# A nanobody against an MqsA family antitoxin

The target is a bacterial type II toxin-antitoxin system MqsA family antitoxin.

Target sequence: MECVICKHGTTRSDFVTVTLERDNFIVILKQVPADICQNCGEYYLSESVTAEVLQKAEDAVNKGAEVEIIRYVA

Starting nanobody, numbered sequentially along the chain: QVQLVESGGGLVQAGGSLRLSCAASGYISGIYKMGWYRQAPGKERELVAGIRSSDGATYYADSVKGRFTISRDNAKNTVYLQMNSLKPEDTAVYYCAARDNGIPPKYYWGQGTQVTVSS

Structure prediction before any mutation:
């Protein structure tokens, strides 16, 4: 797939760490599926992966987490 | 909350060298990659070089490959751009940038440092 940021590369599937930080909490999600541009290193999450990441973060906050590290597939 | 301060720009003769530095301060956890962009008058800002925080993988624009080298000193939270064999077409304002791991991702930019390469 063509990278929309640099317009020179194609993406490949890989995994990234996503960090969601707000005033009172930090949630870090590891091993999140992403497409990474081979030319500039920019990464992209699909709409479904984005929704799941946000849901997992919300669930952690609702359990009272101030700092939480979660694996995406766990 | 990341603040980026560039230094090392200036005037240099074609064929010469310069080394740019970018010092990061403030809270920097959650940074995915750092790098250098440049913008010449009347042109769009373009990627020059990037370095991924997790493993140090480097990325270069075709126009600078073999001439420029990006590196990082994690102990000092500093990223460097070694620019060799400079050409007049490298003349631009060079910006340090950092991209976080957030949703949506956020880019943090320095103020820029002028590099002028005379023939």
């Amino acid at each position: 797939m063509e990278c929309v940021i640099c317009k020179h590369g194609t993406t490949r599937s890989d995994f990234v760490t996503v960090t969601l930080e707000r005033d009172n909490f930090i949630v870090i999600l590891k091993q999140v599926p992403a497409d990474i541009c081979q030319n500039c290193g920019e990464y992209y999450l699909s709409e479904s992966v984005t929704a799941e990441v946000l849901q997992k973060a919300e669930d952690a906050v609702n359990k009272g987490a101030e700092v939480e590290i979660i694996r995406y597939v766990a | 909350q990341v603040q980026l301060v560039e230094s090392g720009g200036g005037l240099v003769q074609a064929g010469g060298s310069l080394r740019l530095s970018c010092a990061a301060s403030g809270y920097i956890s959650g940074i995915y990659k750092m790098g250098w962009y440049r913008q010449a008058p009347g042109k769009e800002r373009e990627l020059v070089a990037g370095i991924r925080s997790s493993d140090g993988a480097t990325y270069y624009a075709d126009s600078v490959k073999g001439r420029f080298t990006i590196s990082r000193d994690n102990a000092k939270n500093t990223v460097y751009l070694q620019m060799n064999s400079l050409k007049p077409e490298d003349t631009a304002v060079y910006y340090c940038a950092a991209r976080d791991n957030g949703i949506p991702p956020k880019y943090y930019w320095g103020q820029g440092t002028q590099v002028t390469v005379s023939s």

Every structure and every effect on binding described here is computed, and none has been measured.

## CDR1 and CDR3 along the target's strands

Round 1 makes N101H in the nanobody's CDR3, and the variant ranks lower than the starting design. In the parent, N101 lies against target T17 and V18, pairs its backbone with target T19 and hydrogen bonds to target Y43. The histidine variant cannot be placed reliably, so its contacts are unknown, but a bulkier ring may fit poorly where the loop runs so close to the strand.

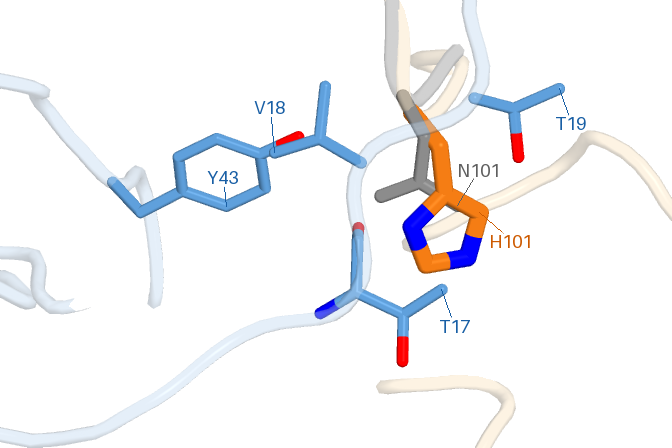
N101H beside target T17, V18, T19 and Y43, with the old side chain in gray, the new one in orange and target residues in blue. Throughout, dashed lines are the polar contacts of just the one model drawn; the text counts only contacts that most of the models share.

Round 2 combines G30S and K33R in CDR1 with N101S and G102S in CDR3, and is predicted to destabilize the complex severely. Both glycines only graze target T19. The parent's K33 does more, hydrogen bonding to the backbone of target C40 and forming a salt bridge with target E42. Altering K33 and N101 together may disturb both polar anchors, but no dependable pose emerges to show which mutation matters.

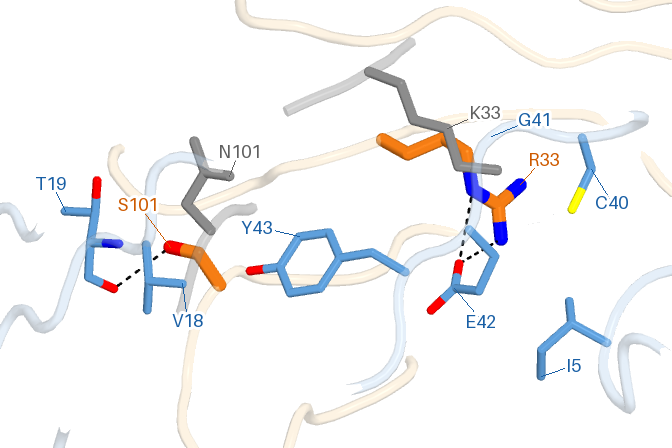
N101S and K33R with target I5, V18, T19, C40, G41, E42 and Y43.

With Y27E and R99E in round 3, the modelled interaction gets much weaker. In the parent, Y27 of CDR1 rests against target E21, while R99 of CDR3 forms a salt bridge with target E42 and hydrogen bonds to the backbone and side chain of target Y43. The variant's placement is uncertain, but each new glutamate would face a target glutamate, making repulsion a likely cause.

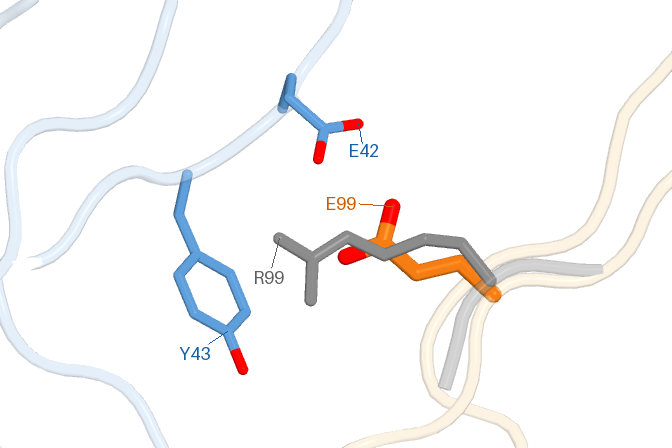
R99E near target E42 and Y43, with the variant overlaid on the parent's pose.

Round 4 introduces G102H and I103V in CDR3, and the pair is predicted to improve binding. H102 lies against target T19, which glycine hardly reached. I103 touched a largely hydrophobic patch of target V18, L20, L45, T50 and V53, of which the shorter valine keeps only V18. Nearby, the nanobody's N101 gives up its bond to target Y43 and its packing against target T17, and instead hydrogen bonds to the T17 backbone and to T19. A better seating of the loop along the strand may outweigh the lost hydrophobic contact. Both mutations go into the new parent.

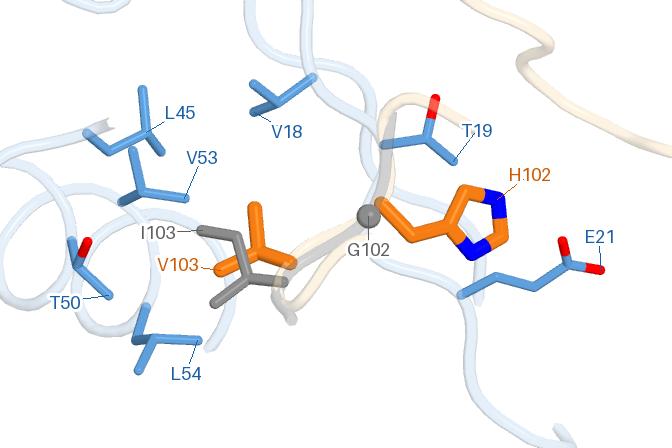
I103V and G102H with target V18, T19, E21, L45, T50, V53 and L54.

## Around target C40, G41 and E42

Round 5 brings G30L, Y32R and K33T into CDR1 and Y107F into CDR3, and the design badly underperforms in silico. The parent's G30 is marginal, but Y32 hydrogen bonds to the backbone of target G41 and leans on target G41 and Y43, while K33 and Y107 both engage target E42. Threonine lacks lysine's reach and charge, and phenylalanine lacks the hydroxyl. No reliable complex is modelled, perhaps because so many polar contacts are threatened at once.

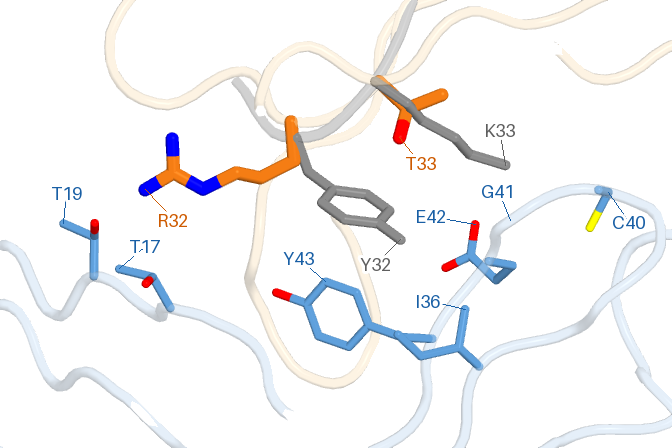
Y32R and K33T overlaid on the parent's pose, with target T17, T19, I36, C40, G41, E42 and Y43.

K33R alone, in round 6, is predicted to impair binding. Arginine keeps the hydrogen bond to the backbone of target C40 but loses both the salt bridge and the packing with target E42. Positive charge is evidently not enough here, and lysine's compact amino group seems better placed to serve both partners.

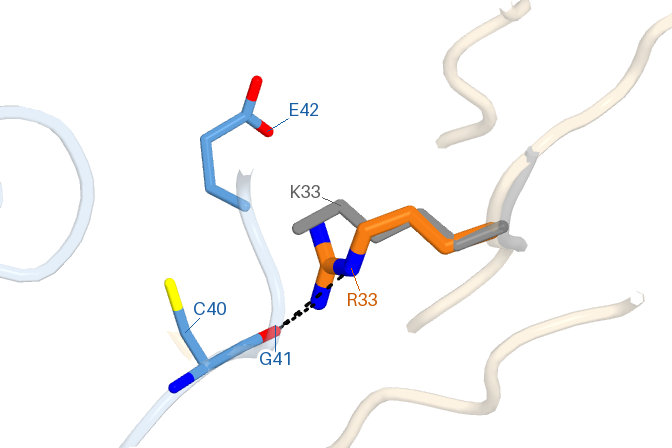
K33R next to target C40, G41 and E42.

Round 7 tries Y107R, which is predicted to stabilize the complex. Where tyrosine lay against target E42 and hydrogen bonded to it, arginine forms a salt bridge and also touches target I5. In CDR1, Y27 takes over from S29 in hydrogen bonding to target E21, and rests against it. The gain plausibly comes from giving E42 a charged partner in place of a neutral one. R107 is carried forward.

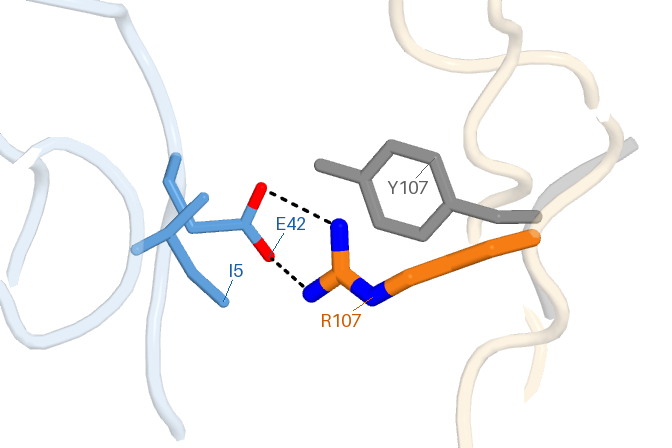
Y107R with target I5 and E42.

Round 8 combines R52V and Y59E in CDR2 with D100N and R107E in CDR3, and ranks far lower. The parent's R52 and D100 only brush target I36 and Y43, respectively, whereas Y59 covers the target's N39, C40 and G41. The variant has no trustworthy pose. Removing that ring and turning a partner of target E42 into a like charge are both plausible causes.

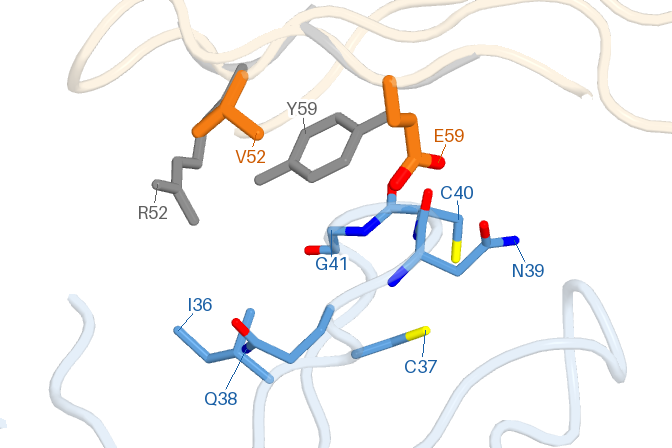
Y59E and R52V overlaid on the parent's pose, with target I36, C37, Q38, N39, C40 and G41.

## CDR2 and CDR3 across the target's loop, strands and helix

In round 9, Y59S and N101D make the modelled interaction weaker. Serine reaches only target C40, leaving N39 and G41 uncovered. Aspartate keeps the bonds to target T19 but loses the contact with target V18 and the bond to the T17 backbone, perhaps because it lacks asparagine's side-chain donor. Elsewhere, the nanobody's V103 gains target L45 and Y27 loses its bond to target E21. Either mutation could explain the drop.

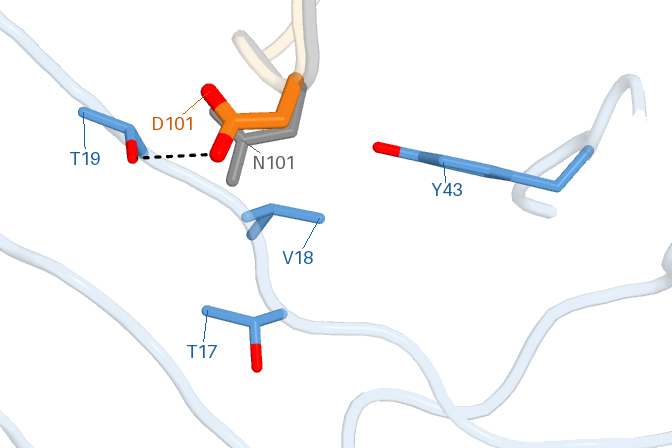
N101D alongside target T17, V18, T19 and Y43.

Round 10 pairs R52I with V103T, which is predicted to impair binding greatly. I52 gains contact with target G41, and N101 gains a backbone hydrogen bond to target Y43, while K33 no longer lies against target E42. V103 had been seated on target V18 and L20, but threonine only skims these and their neighbours. A hydroxyl probably suits this hydrophobic patch poorly, though I52 may share the cost.

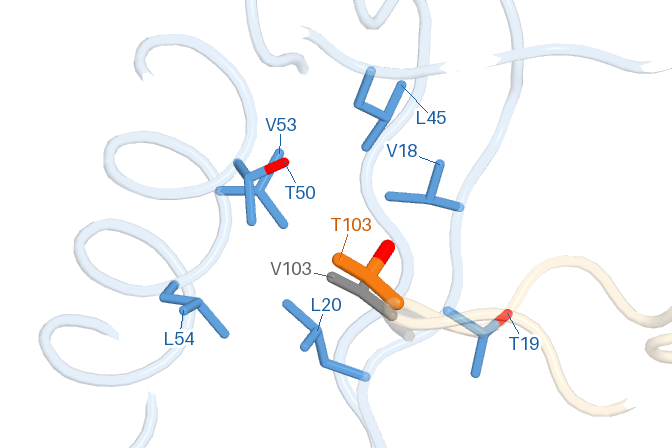
V103T with target V18, T19, L20, L45, T50, V53 and L54.

R99S and D100S, in round 11, are predicted to destabilize the complex sharply. Serine is too short to reproduce R99's salt bridge with target E42 or its bonds and packing with target Y43, while position 100 stays marginal. CDR1 rearranges as well: S29 replaces Y27 at target E21, and Y32 swaps its bond to the target's G41 backbone for one to E42. Framework L47 picks up target C6. The loss of the arginine is the likelier cause, although it is not tested alone.

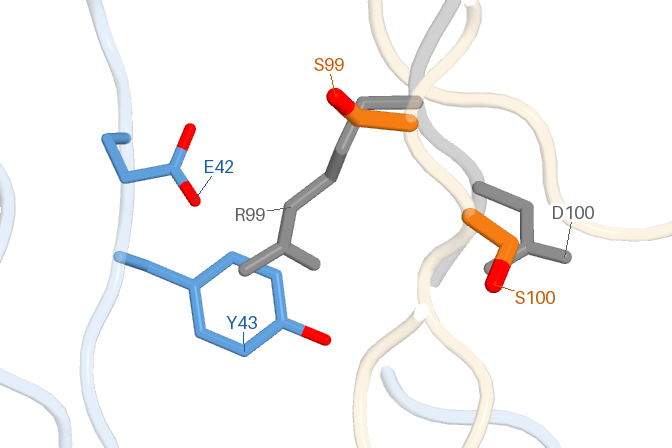
R99S and D100S near target E42 and Y43.

## CDR1 and the surface around target G41 and E21

Round 12 makes Y32M, and the variant ranks far below the parent. Methionine has neither a hydroxyl to bond with the backbone of target G41 nor a flat ring to lay against target G41 and Y43. Its pose is unresolved, but this lone mutation suggests that the interface leans heavily on the tyrosine.

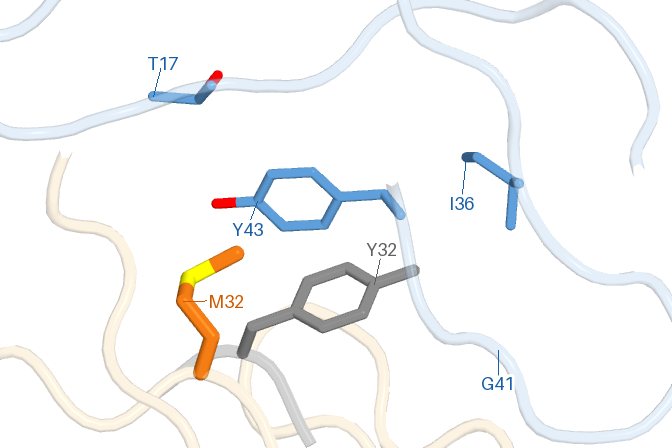
Y32M with target T17, I36, G41 and Y43.

Round 13 combines Y27R, S29D and G30S in CDR1 with D100T in CDR3, and outperforms the parent in silico. R27 forms a salt bridge with target E21 in place of tyrosine's hydrogen bond and packing. Positions 29 and 30 have no lasting target contact before or after, and T100, like the aspartate, only grazes target Y43. In CDR3, N101 regains packing against target T17, H102 bonds to target E21 and V103 reaches target L45, while R107 leaves target I5. Better pairing with E21 is an attractive explanation, but no mutation can be credited individually. All four are kept.

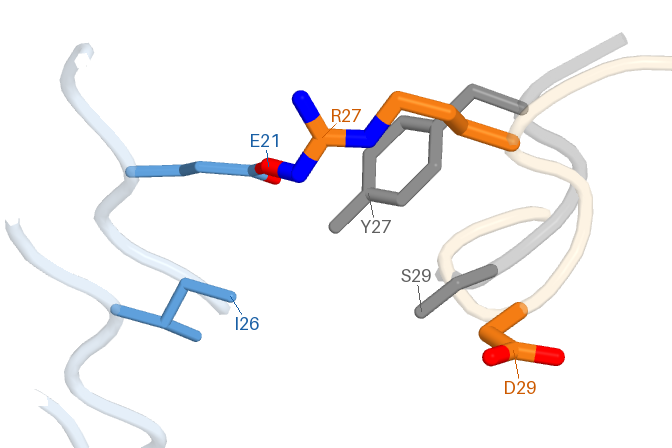
Y27R and S29D with target E21 and I26.

## Strand pairing and the rim of the site

With N101P and R107N in round 14, the modelled interaction becomes far weaker. Proline has no backbone NH and restricts the loop just where N101 pairs with target T19, and it cannot make the side-chain bonds to that strand. Asparagine at 107 cannot form a salt bridge with target E42. Both could matter, and the variant is not placed with any certainty.

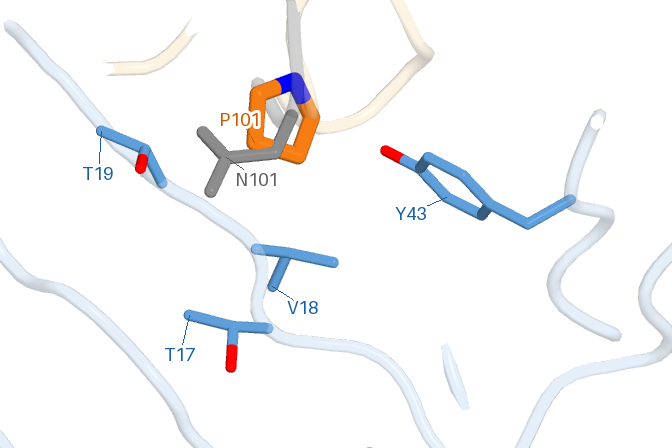
N101P beside target T17, V18, T19 and Y43.

Y59L, in round 15, is predicted to impair binding severely. Leucine still touches target N39 and C40 but misses G41, as serine did. That is a small change in contacts for so large an effect, though it suggests that this loop favors a broad ring able to span it.

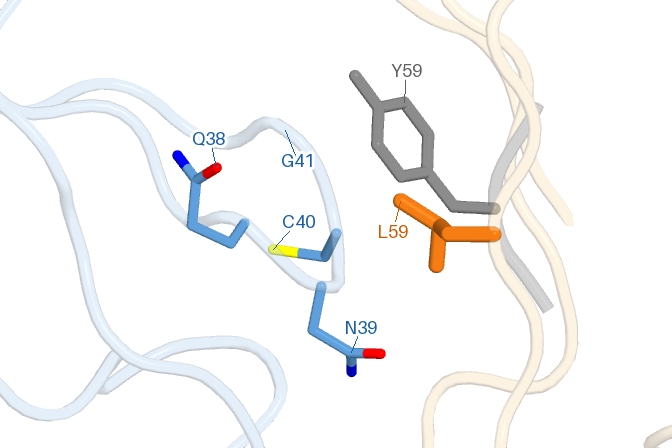
Y59L with target Q38, N39, C40 and G41.

Round 16 restores the starting tyrosines with R27Y and R107Y, and ranks lower. Y27 holds no stable target contact, and Y107 offers target E42 only a hydrogen bond. The nanobody's K33 gains contact with target G41, which apparently does not make up for the lost salt bridges to target E21 and E42. This agrees with round 7, without isolating position 27.

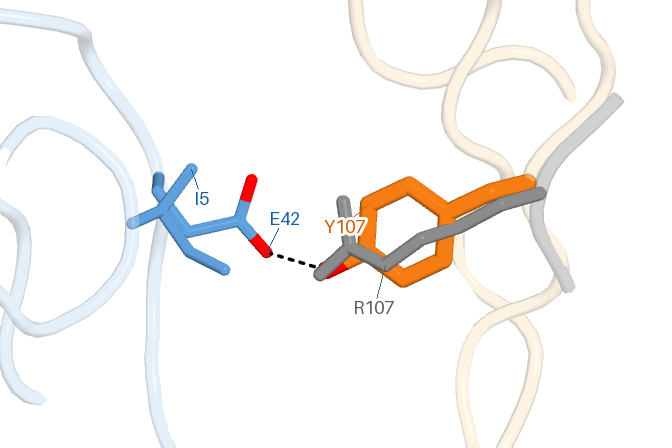
R107Y near target I5 and E42.

Round 17 makes Y32F and N101M, and is predicted to destabilize the complex strongly. Phenylalanine keeps the ring that meets target Y43 but drops the hydroxyl that bonds to the target's G41 backbone. Methionine replaces the small amide facing target T17 and T19 with a longer, nonpolar chain. No convincing pose results, and lost hydrogen bonding at either site could be responsible.

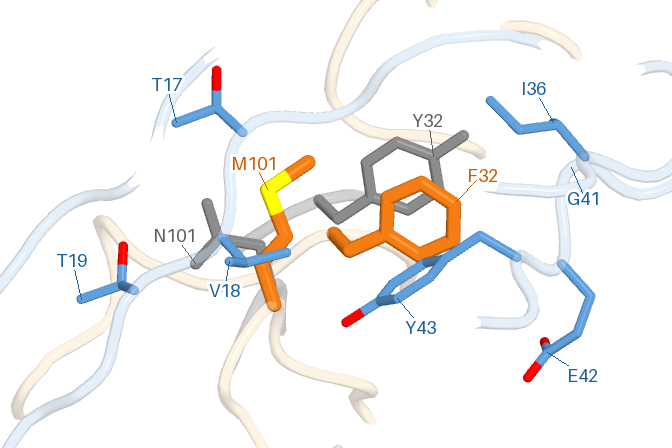
N101M and Y32F with target T17, V18, T19, I36, G41, E42 and Y43.

K33F, in round 18, underperforms by a wide margin in silico. A phenyl ring can neither donate a hydrogen bond to the backbone of target C40 nor pair with target E42, and the model finds no reliable placement. The milder penalty for arginine fits this reading, since it preserved the C40 bond.

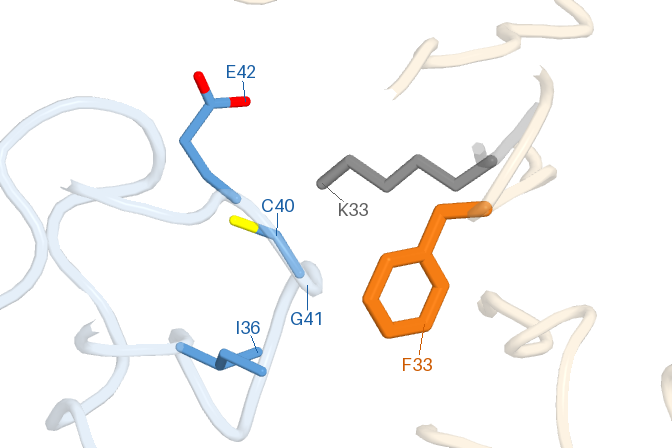
K33F with target I36, C40, G41 and E42.

Round 19 tries V103I, and the modelled interaction gets weaker. Both residues pair their backbone with target T19 and touch target V18 and L45, but isoleucine trades target L20 for V53 on the helix. The contacts do not clearly explain the loss, though valine may sit more snugly against the strand. This suggests that I103V contributed in round 4.

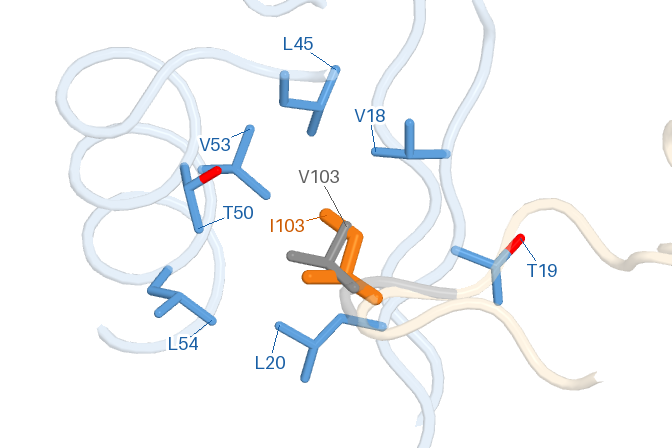
V103I with target V18, T19, L20, L45, T50, V53 and L54.

## What the target wants from a binder

The best design is the one from round 13, carrying Y27R, S29D, G30S, D100T, G102H, I103V and Y107R. It ranks far above the start, and its interface is predicted with confidence.

Final nanobody: QVQLVESGGGLVQAGGSLRLSCAASGRIDSIYKMGWYRQAPGKERELVAGIRSSDGATYYADSVKGRFTISRDNAKNTVYLQMNSLKPEDTAVYYCAARTNHVPPKRYWGQGTQVTVSS

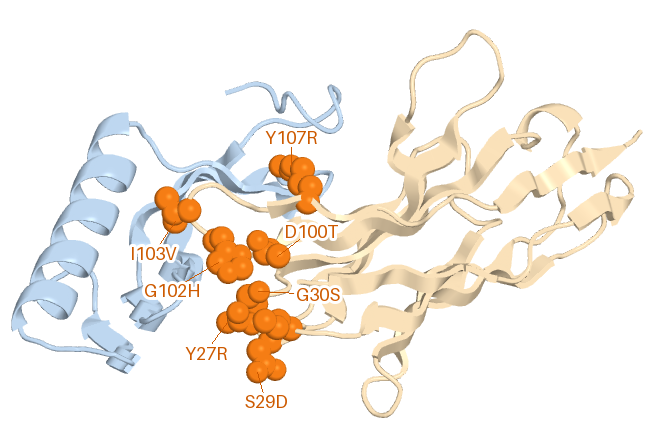
The final complex, with the target in pale blue, the nanobody in pale orange and side chains that differ from the start as orange spheres.

The predictions favor positive side chains facing the target's glutamates. Target E42 takes salt bridges from the nanobody's K33, R99 and R107, and target E21 pairs with R27 and hydrogen bonds to H102, although positions 27, 99 and 102 are never changed alone. Shape matters too: lysine is preferred to arginine at 33, where it also reaches the target's C40 backbone.

Over target N39 to Y43, the models favor tyrosines at nanobody positions 32 and 59, the first for its ring and its bond to the G41 backbone, the second for its breadth. Framework L47 adds contact with target C40. Along target T17 to L20, they favor CDR3 backbone pairing with T19, a small amide at 101 and a compact hydrophobic valine at 103. Nanobody positions 29, 30 and 100 make little direct contact.

The predictions argue against acidic residues facing target E21 or E42, against losing R99 or either tyrosine ring, against bulky residues or proline at 101, and against a larger or more polar side chain at 103.